Design review of a minibinder against a Catenulispora DUF1876 protein

The starting design is a 65-residue minibinder whose two helices lie across the strands of its target, a DUF1876 domain-containing protein from Catenulispora. Every structure and binding outcome described here comes from computational prediction rather than measurement.

Target sequence: MQHVREWPIRLYFFEEDGQTQARVWLKPGATALEAVGEALCEPTDFDVPEIGDEVAAGRALVALGTKLLRSGEADVADLRGAPVHIDP

Starting design: SEIRRLRRRLRESFLEAPDAIVERAADSMSDEEFERAMDRAEEEFRAEERAIDALEERERERERQ

A model of the two together, with the target as the first chain:
């Protein structure tokens, strides 16, 4: 391995009215990608707030990964002139 | 209430920061410049959040009197 590439990533959590929202930004180049994940915490579940964070973050990261795959499909399709699908 | 509206505006401003930072850099921004700008935005968010918390506490003190 002669070269390493890095992408900055920032993940933040916001909580309001029993709902946790995780929002993630990734900068793979000149622009940033953003994704959101949410976890609804019912009143009977609020004793374990870390679970809401994990669920919200997991959802945000899956959404981000999906956006990256769709961006890659669009780029390949542009080069090939035909649709393409990229599996996770 | 006014406090709830201030918190919502602060959150919205912070959520727009990454796009606004990239846009202000015109055609390019290094990863290091982006990270420094985001660190500054996080610092500003927390400072404003503390100011809003202080306002909320003063309002609660007034209501108890």
């Amino acid at each position: 391995m002669q070269h390493v590439r890095e992408w900055p990533i920032r993940l933040y959590f916001f909580e309001e009215d029993g709902q946790t929202q995780a929002r993630v930004w990734l900068k793979p180049g000149a622009t940033a990608l953003e994704a959101v994940g949410e976890a609804l915490c019912e009143p009977t579940d609020f004793d374990v707030p870390e679970i809401g964070d994990e669920v919200a973050a997991g959802r945000a990261l899956v959404a981000l990964g999906t956006k990256l795959l769709r961006s890659g499909e669009a780029d390949v399709a542009d080069l090939r002139g035909a649709p393409v699908h990229i599996d996770p | 209430s006014e406090i709830r509206r201030l918190r919502r505006r602060l959150r919205e401003s912070f959520l727009e920061a990454p796009d606004a930072i990239v846009e202000r850099a015109a055609d390019s921004m290094s990863d290091e410049e982006f990270e420094r700008a985001m660190d500054r935005a996080e610092e500003e968010f927390r400072a404003e959040e503390r100011a809003i918390d202080a306002l909320e506490e003063r309002e609660r003190e007034r209501e108890r009197q």

On binder helix 1, F14, L15 and P18 cover an aromatic patch formed by target Y12, F14 and W25, while R11 pairs with target E16. On helix 2, F34 and M38 rest against target K27 and Y12 respectively. Binder D31 forms a salt bridge with target K27, and binder D39 and E42 do so with target R10. Mutations always refer to the binder.

Step 1. P18→I + M38→T + F45→K replaces residues that touch target W25, Y12 and, marginally, F14, respectively. With these mutations, the binder is expected to bind less tightly than the starting design, which remains the working design. The variant cannot be placed reliably on the target, so contacts offer no explanation.

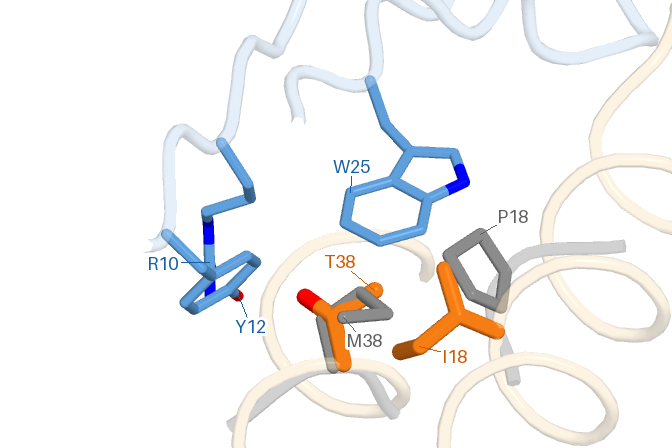
P18→I and M38→T laid onto the earlier design's pose, with old side chains gray, new ones orange, and target R10, Y12 and W25 blue. In every panel, a dashed line is a polar contact in that particular model; the text counts only contacts that most of the models share.

Step 2. R11→H + F14→W + D39→I alters the salt-bridge partners of target E16 and R10, along with the ring lying on target Y12 and F14. The combination likely disfavors complex formation and is dropped. No dependable binding mode emerges; lost charge pairing and a bulkier ring are both possible causes.

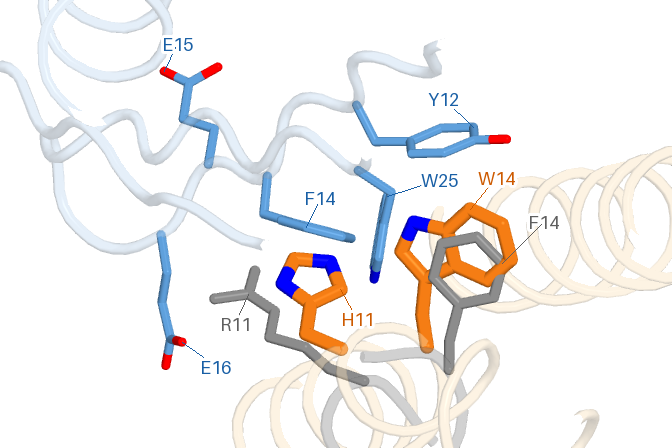
F14→W and R11→H beside target Y12, F14, E15, E16 and W25.

Step 3. P18→G removes a helix 1 proline that rests on target W25. Given this mutation, the variant is expected to far surpass the working design in binding the target, and it takes over that role. Glycine only grazes target W25, but binder F14 now reaches that ring, and binder V22 and F34 meet target A32. Binder D31 and M38 lose their packing on target P8 and Y12. Removing the proline ring plausibly relaxes the helix and lets neighboring residues settle closer.

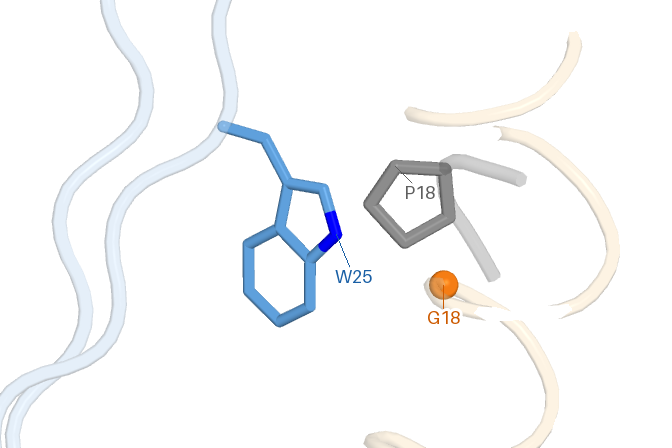
P18→G next to target W25.

Step 4. R4→N + R11→S + V22→I changes two arginines, the first paired with target E16 and D17 and the second with E16, plus a valine on target A32. With these mutations, binding is expected to be weaker, and the working design stands. I22 adds contact with target W25 and S11 still touches target F14, but neither N4 nor S11 can form a salt bridge. That loss may outweigh the added packing.

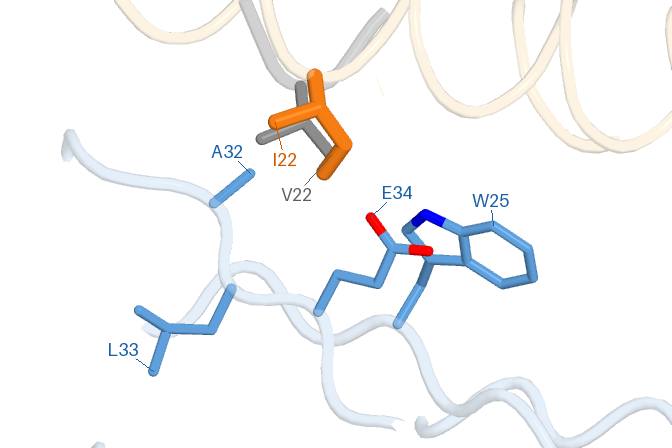
V22→I among target W25, A32, L33 and E34.

Step 5. G18→M + E35→V + D39→Q replaces the glycine beside target W25 and two acids paired with target R10, with E35 also touching target P8. The set likely disfavors complex formation and is not kept. M18 lies against target Y12 and W25, and V35 stays on target P8, but both salt bridges disappear. Binder F14 also leaves target W25, suggesting that methionine gets in its way.

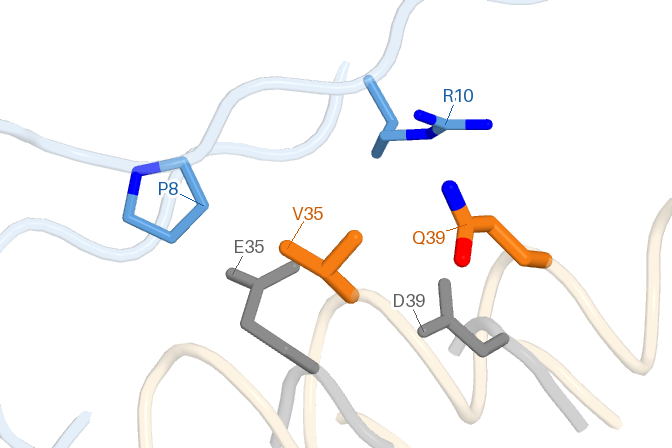
E35→V and D39→Q with target P8 and R10.

Step 6. F14→L + E35→A + D39→T exchanges the ring spanning target Y12, F14 and W25, and the same acidic partners of target R10. Given these mutations, the variant is expected to fall far short of the working design in binding, and is discarded. Its placement is uncertain, though giving up aromatic packing and charge pairing together could account for the drop.

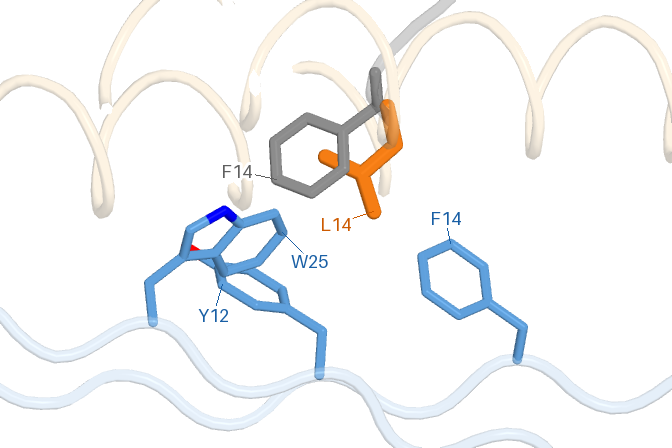
F14→L with target Y12, F14 and W25.

Step 7. F14→Y + L15→W + D31→Y changes that same ring, a leucine against target F14 and R23, and the acid paired with target K27. With this set, the binder is expected to bind much less tightly, so the working design stays. No trustworthy pose is available to show whether the larger aromatics crowd the interface.

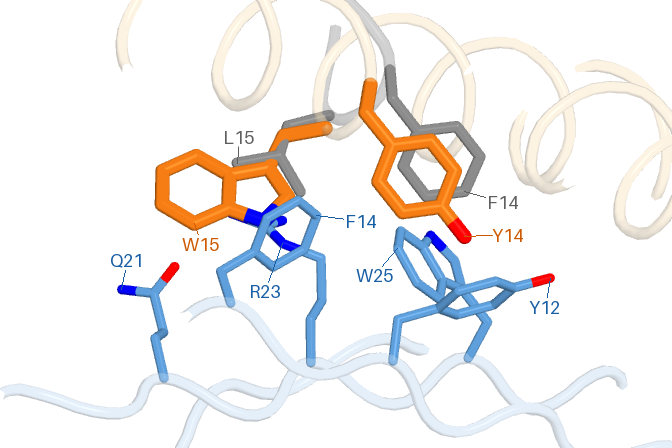
L15→W and F14→Y near target Y12, F14, Q21, R23 and W25.

Step 8. F34→W enlarges a helix 2 ring that touches target K27 and A32. It likely leaves complex formation about unaffected and is not adopted here. W34 spreads over target P8, R10, W25 and K27, and binder D19 gains polar contacts with target R23 and W25. Binder E35 loses its salt bridge to target R10, however, which may offset the broader coverage.

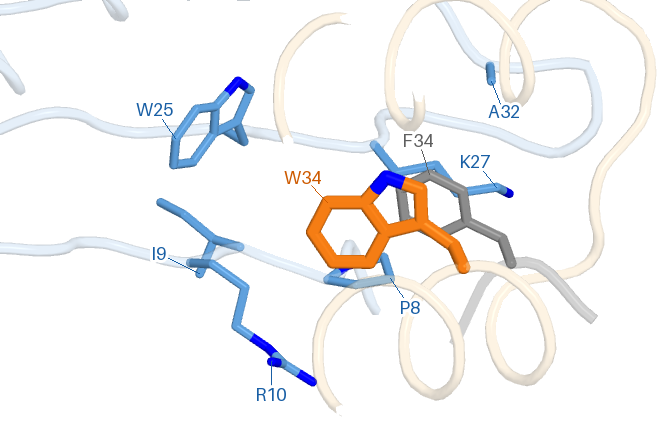
F34→W among target P8, I9, R10, W25, K27 and A32.

Step 9. E35→L replaces an acid that lies on target P8 and holds target R10 through a salt bridge and a backbone hydrogen bond. Given this mutation, the variant is expected to trail the working design in binding, and is set aside. Leucine touches both target residues without those polar bonds, and binder E42 also loses its salt bridge to target R10. Nonpolar contact seems a poor substitute for charge here.

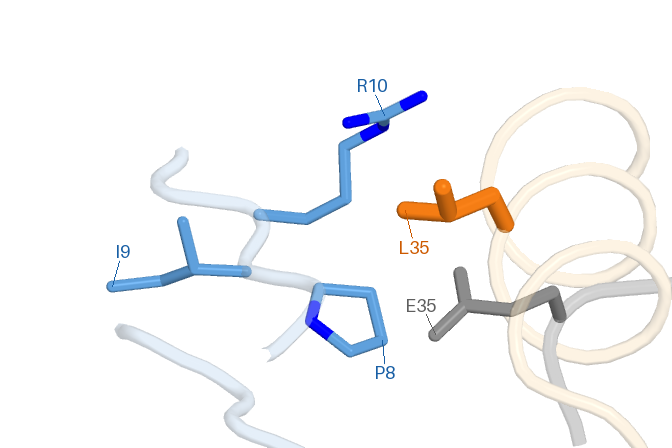
E35→L beside target P8, I9 and R10.

Step 10. L15→V + V22→N + F34→W changes the leucine on target F14 and R23, the valine on target A32, and the ring on target K27 and A32. With these mutations, the binder is expected to bind more tightly, and it becomes the working design. All three new side chains touch target W25. N22 also hydrogen-bonds to the backbone of target L33, while W34 extends across target P8, I9, R10 and K27. Since W34 alone makes little difference, the gain probably needs at least one of the helix 1 mutations, perhaps to enclose target W25 more fully.

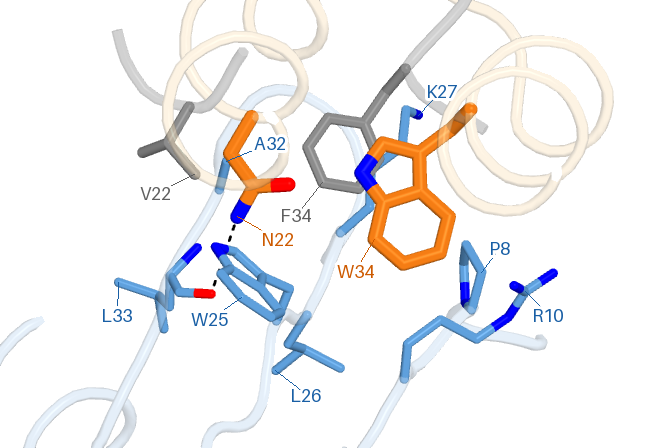
F34→W and V22→N with target P8, R10, W25, L26, K27, A32 and L33.

Step 11. R11→Q + E23→R + M38→F replaces the arginine contacting target F14 and E16, a glutamate with no stable partner, and a methionine now lying on target R10, Y12 and W25. The combination likely favors complex formation and is carried forward. Q11 keeps the contact with target F14 and hydrogen-bonds to target Q21, F38 has the same neighbors as the methionine, and R23 stays free. A rigid ring may suit the aromatic patch, but no mutation can be credited alone.

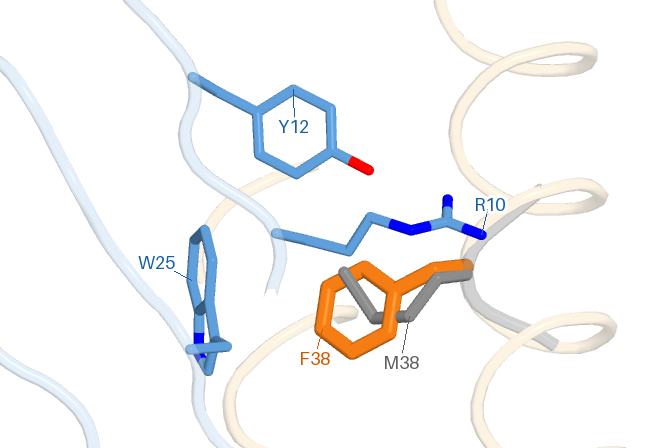
M38→F against target R10, Y12 and W25.

Step 12. S13→R changes a helix 1 serine that has no lasting contact with the target. Given this mutation, the variant is expected to roughly equal the working design in binding, and serine stays. The arginine finds no partner either, which probably explains the indifference.

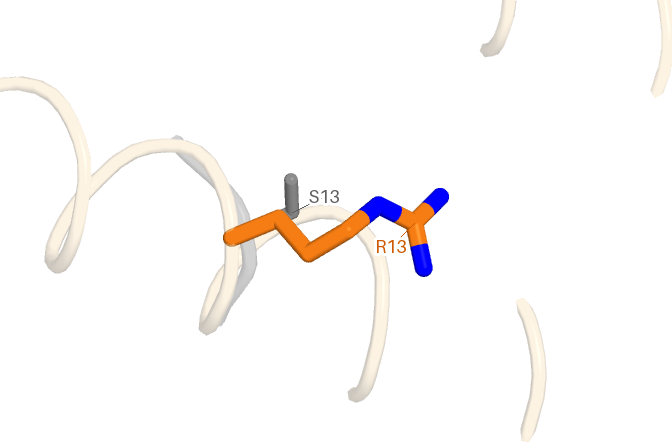
S13→R, with no target residue near enough to draw.

Step 13. F45→Y adds a hydroxyl to a helix 2 ring resting on target F14. With it, the binder is expected to bind about as tightly, and the working design is unchanged. Tyrosine makes the same contact, so its hydroxyl appears to add little.

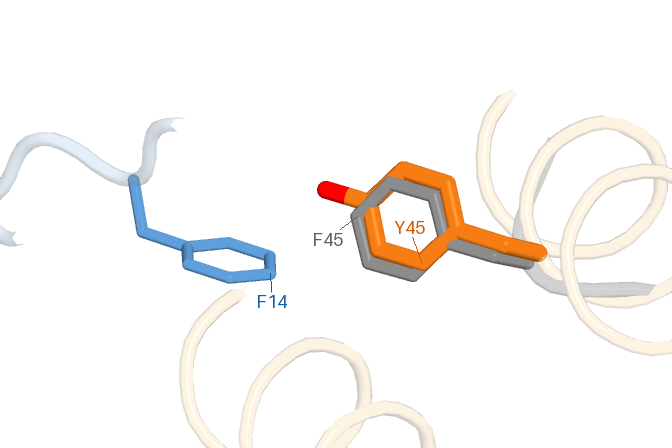
F45→Y next to target F14.

Step 14. R4→G + R8→T + F45→L replaces the arginines paired with target D17 and E16, and the ring on target F14. The set likely disfavors complex formation strongly and is rejected. T8 hydrogen-bonds to target E16, but G4 and L45 disengage, and binder V15 and G18 lose their contacts with target W25. Releasing this end of the interface may loosen its center too.

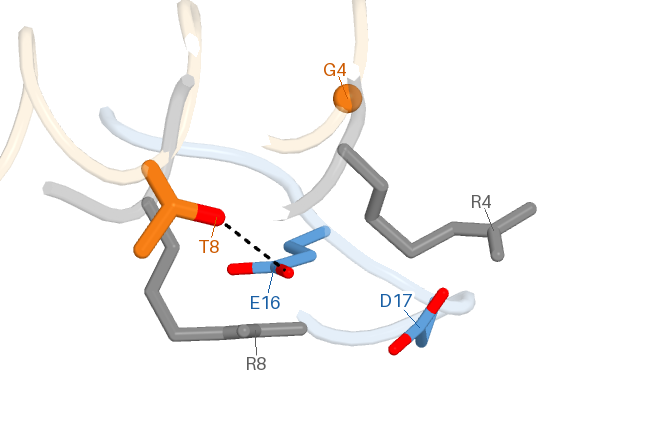
R8→T and R4→G with target E16 and D17.

Step 15. R8→A + Q11→G + E42→Q alters the partner of target E16, the glutamine on target F14 and Q21, and an acid linking target R10 and Y12. Given these mutations, the variant is expected to fall short of the working design in binding, and is not retained. A8 and G11 make no stable contact, while Q42 holds target Y12 without the salt bridge to target R10. Lost polar pairing and a more flexible helix 1 may both contribute.

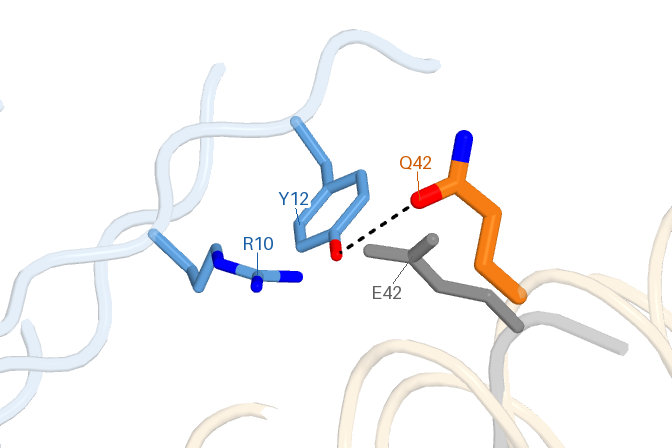
E42→Q beside target R10 and Y12.

Step 16. F14→Y + S30→D + E35→P changes the ring on the aromatic patch, a loop serine grazing target K27, and the acid on target P8 and R10. With these mutations, the binder is expected to bind far less tightly, and the working design holds. Y14 touches target Y12 and W25 but misses target F14, and D30 finds no partner. P35 retains only the backbone hydrogen bond to target R10. Proline may also strain helix 2, though the effects cannot be separated.

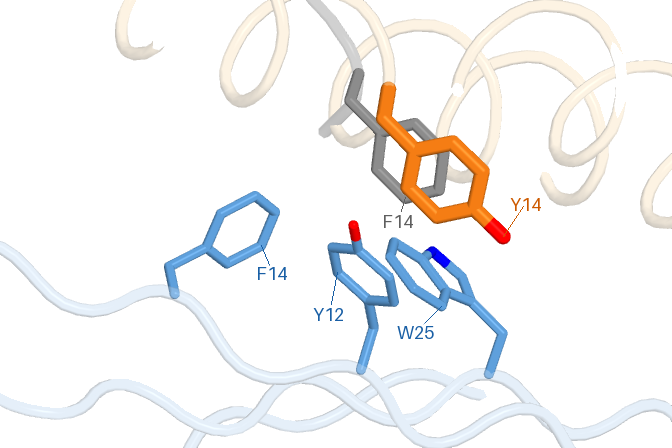
F14→Y with target Y12, F14 and W25.

The best design overall is the one from step 11, which carries R11→Q + L15→V + P18→G + V22→N + E23→R + F34→W + M38→F. Its interface is modeled with confidence, and it is predicted to bind far better than the starting design.

Final design: SEIRRLRRRLQESFVEAGDAINRRAADSMSDEEWERAFDRAEEEFRAEERAIDALEERERERERQ

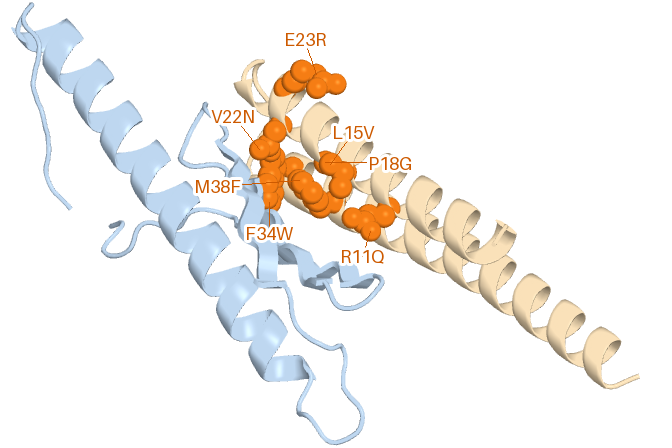
The whole final complex, with the target pale blue, the binder pale orange and side chains that differ from the start as orange spheres.

The predictions favor a binder that leaves room for target W25 and then surrounds it. Glycine at binder position 18 has the clearest support. Around it, the favored arrangement has a compact V15, an N22 that hydrogen-bonds to the target backbone, and aromatic W34 and F38, although these show gains only as parts of combinations. Binder F14 spans the aromatic patch, and either phenylalanine or tyrosine at position 45 covers target F14.

Around this core, the predictions favor complementary charge: binder R4 and R8 facing target D17 and E16, binder D31 facing target K27, and binder E35, D39 and E42 around target R10. They argue against trading these salt bridges for nonpolar contact, most directly at position 35. Bulky residues at position 18 and replacements for binder F14 also look unfavorable, with the caveat that each is tested only alongside other mutations.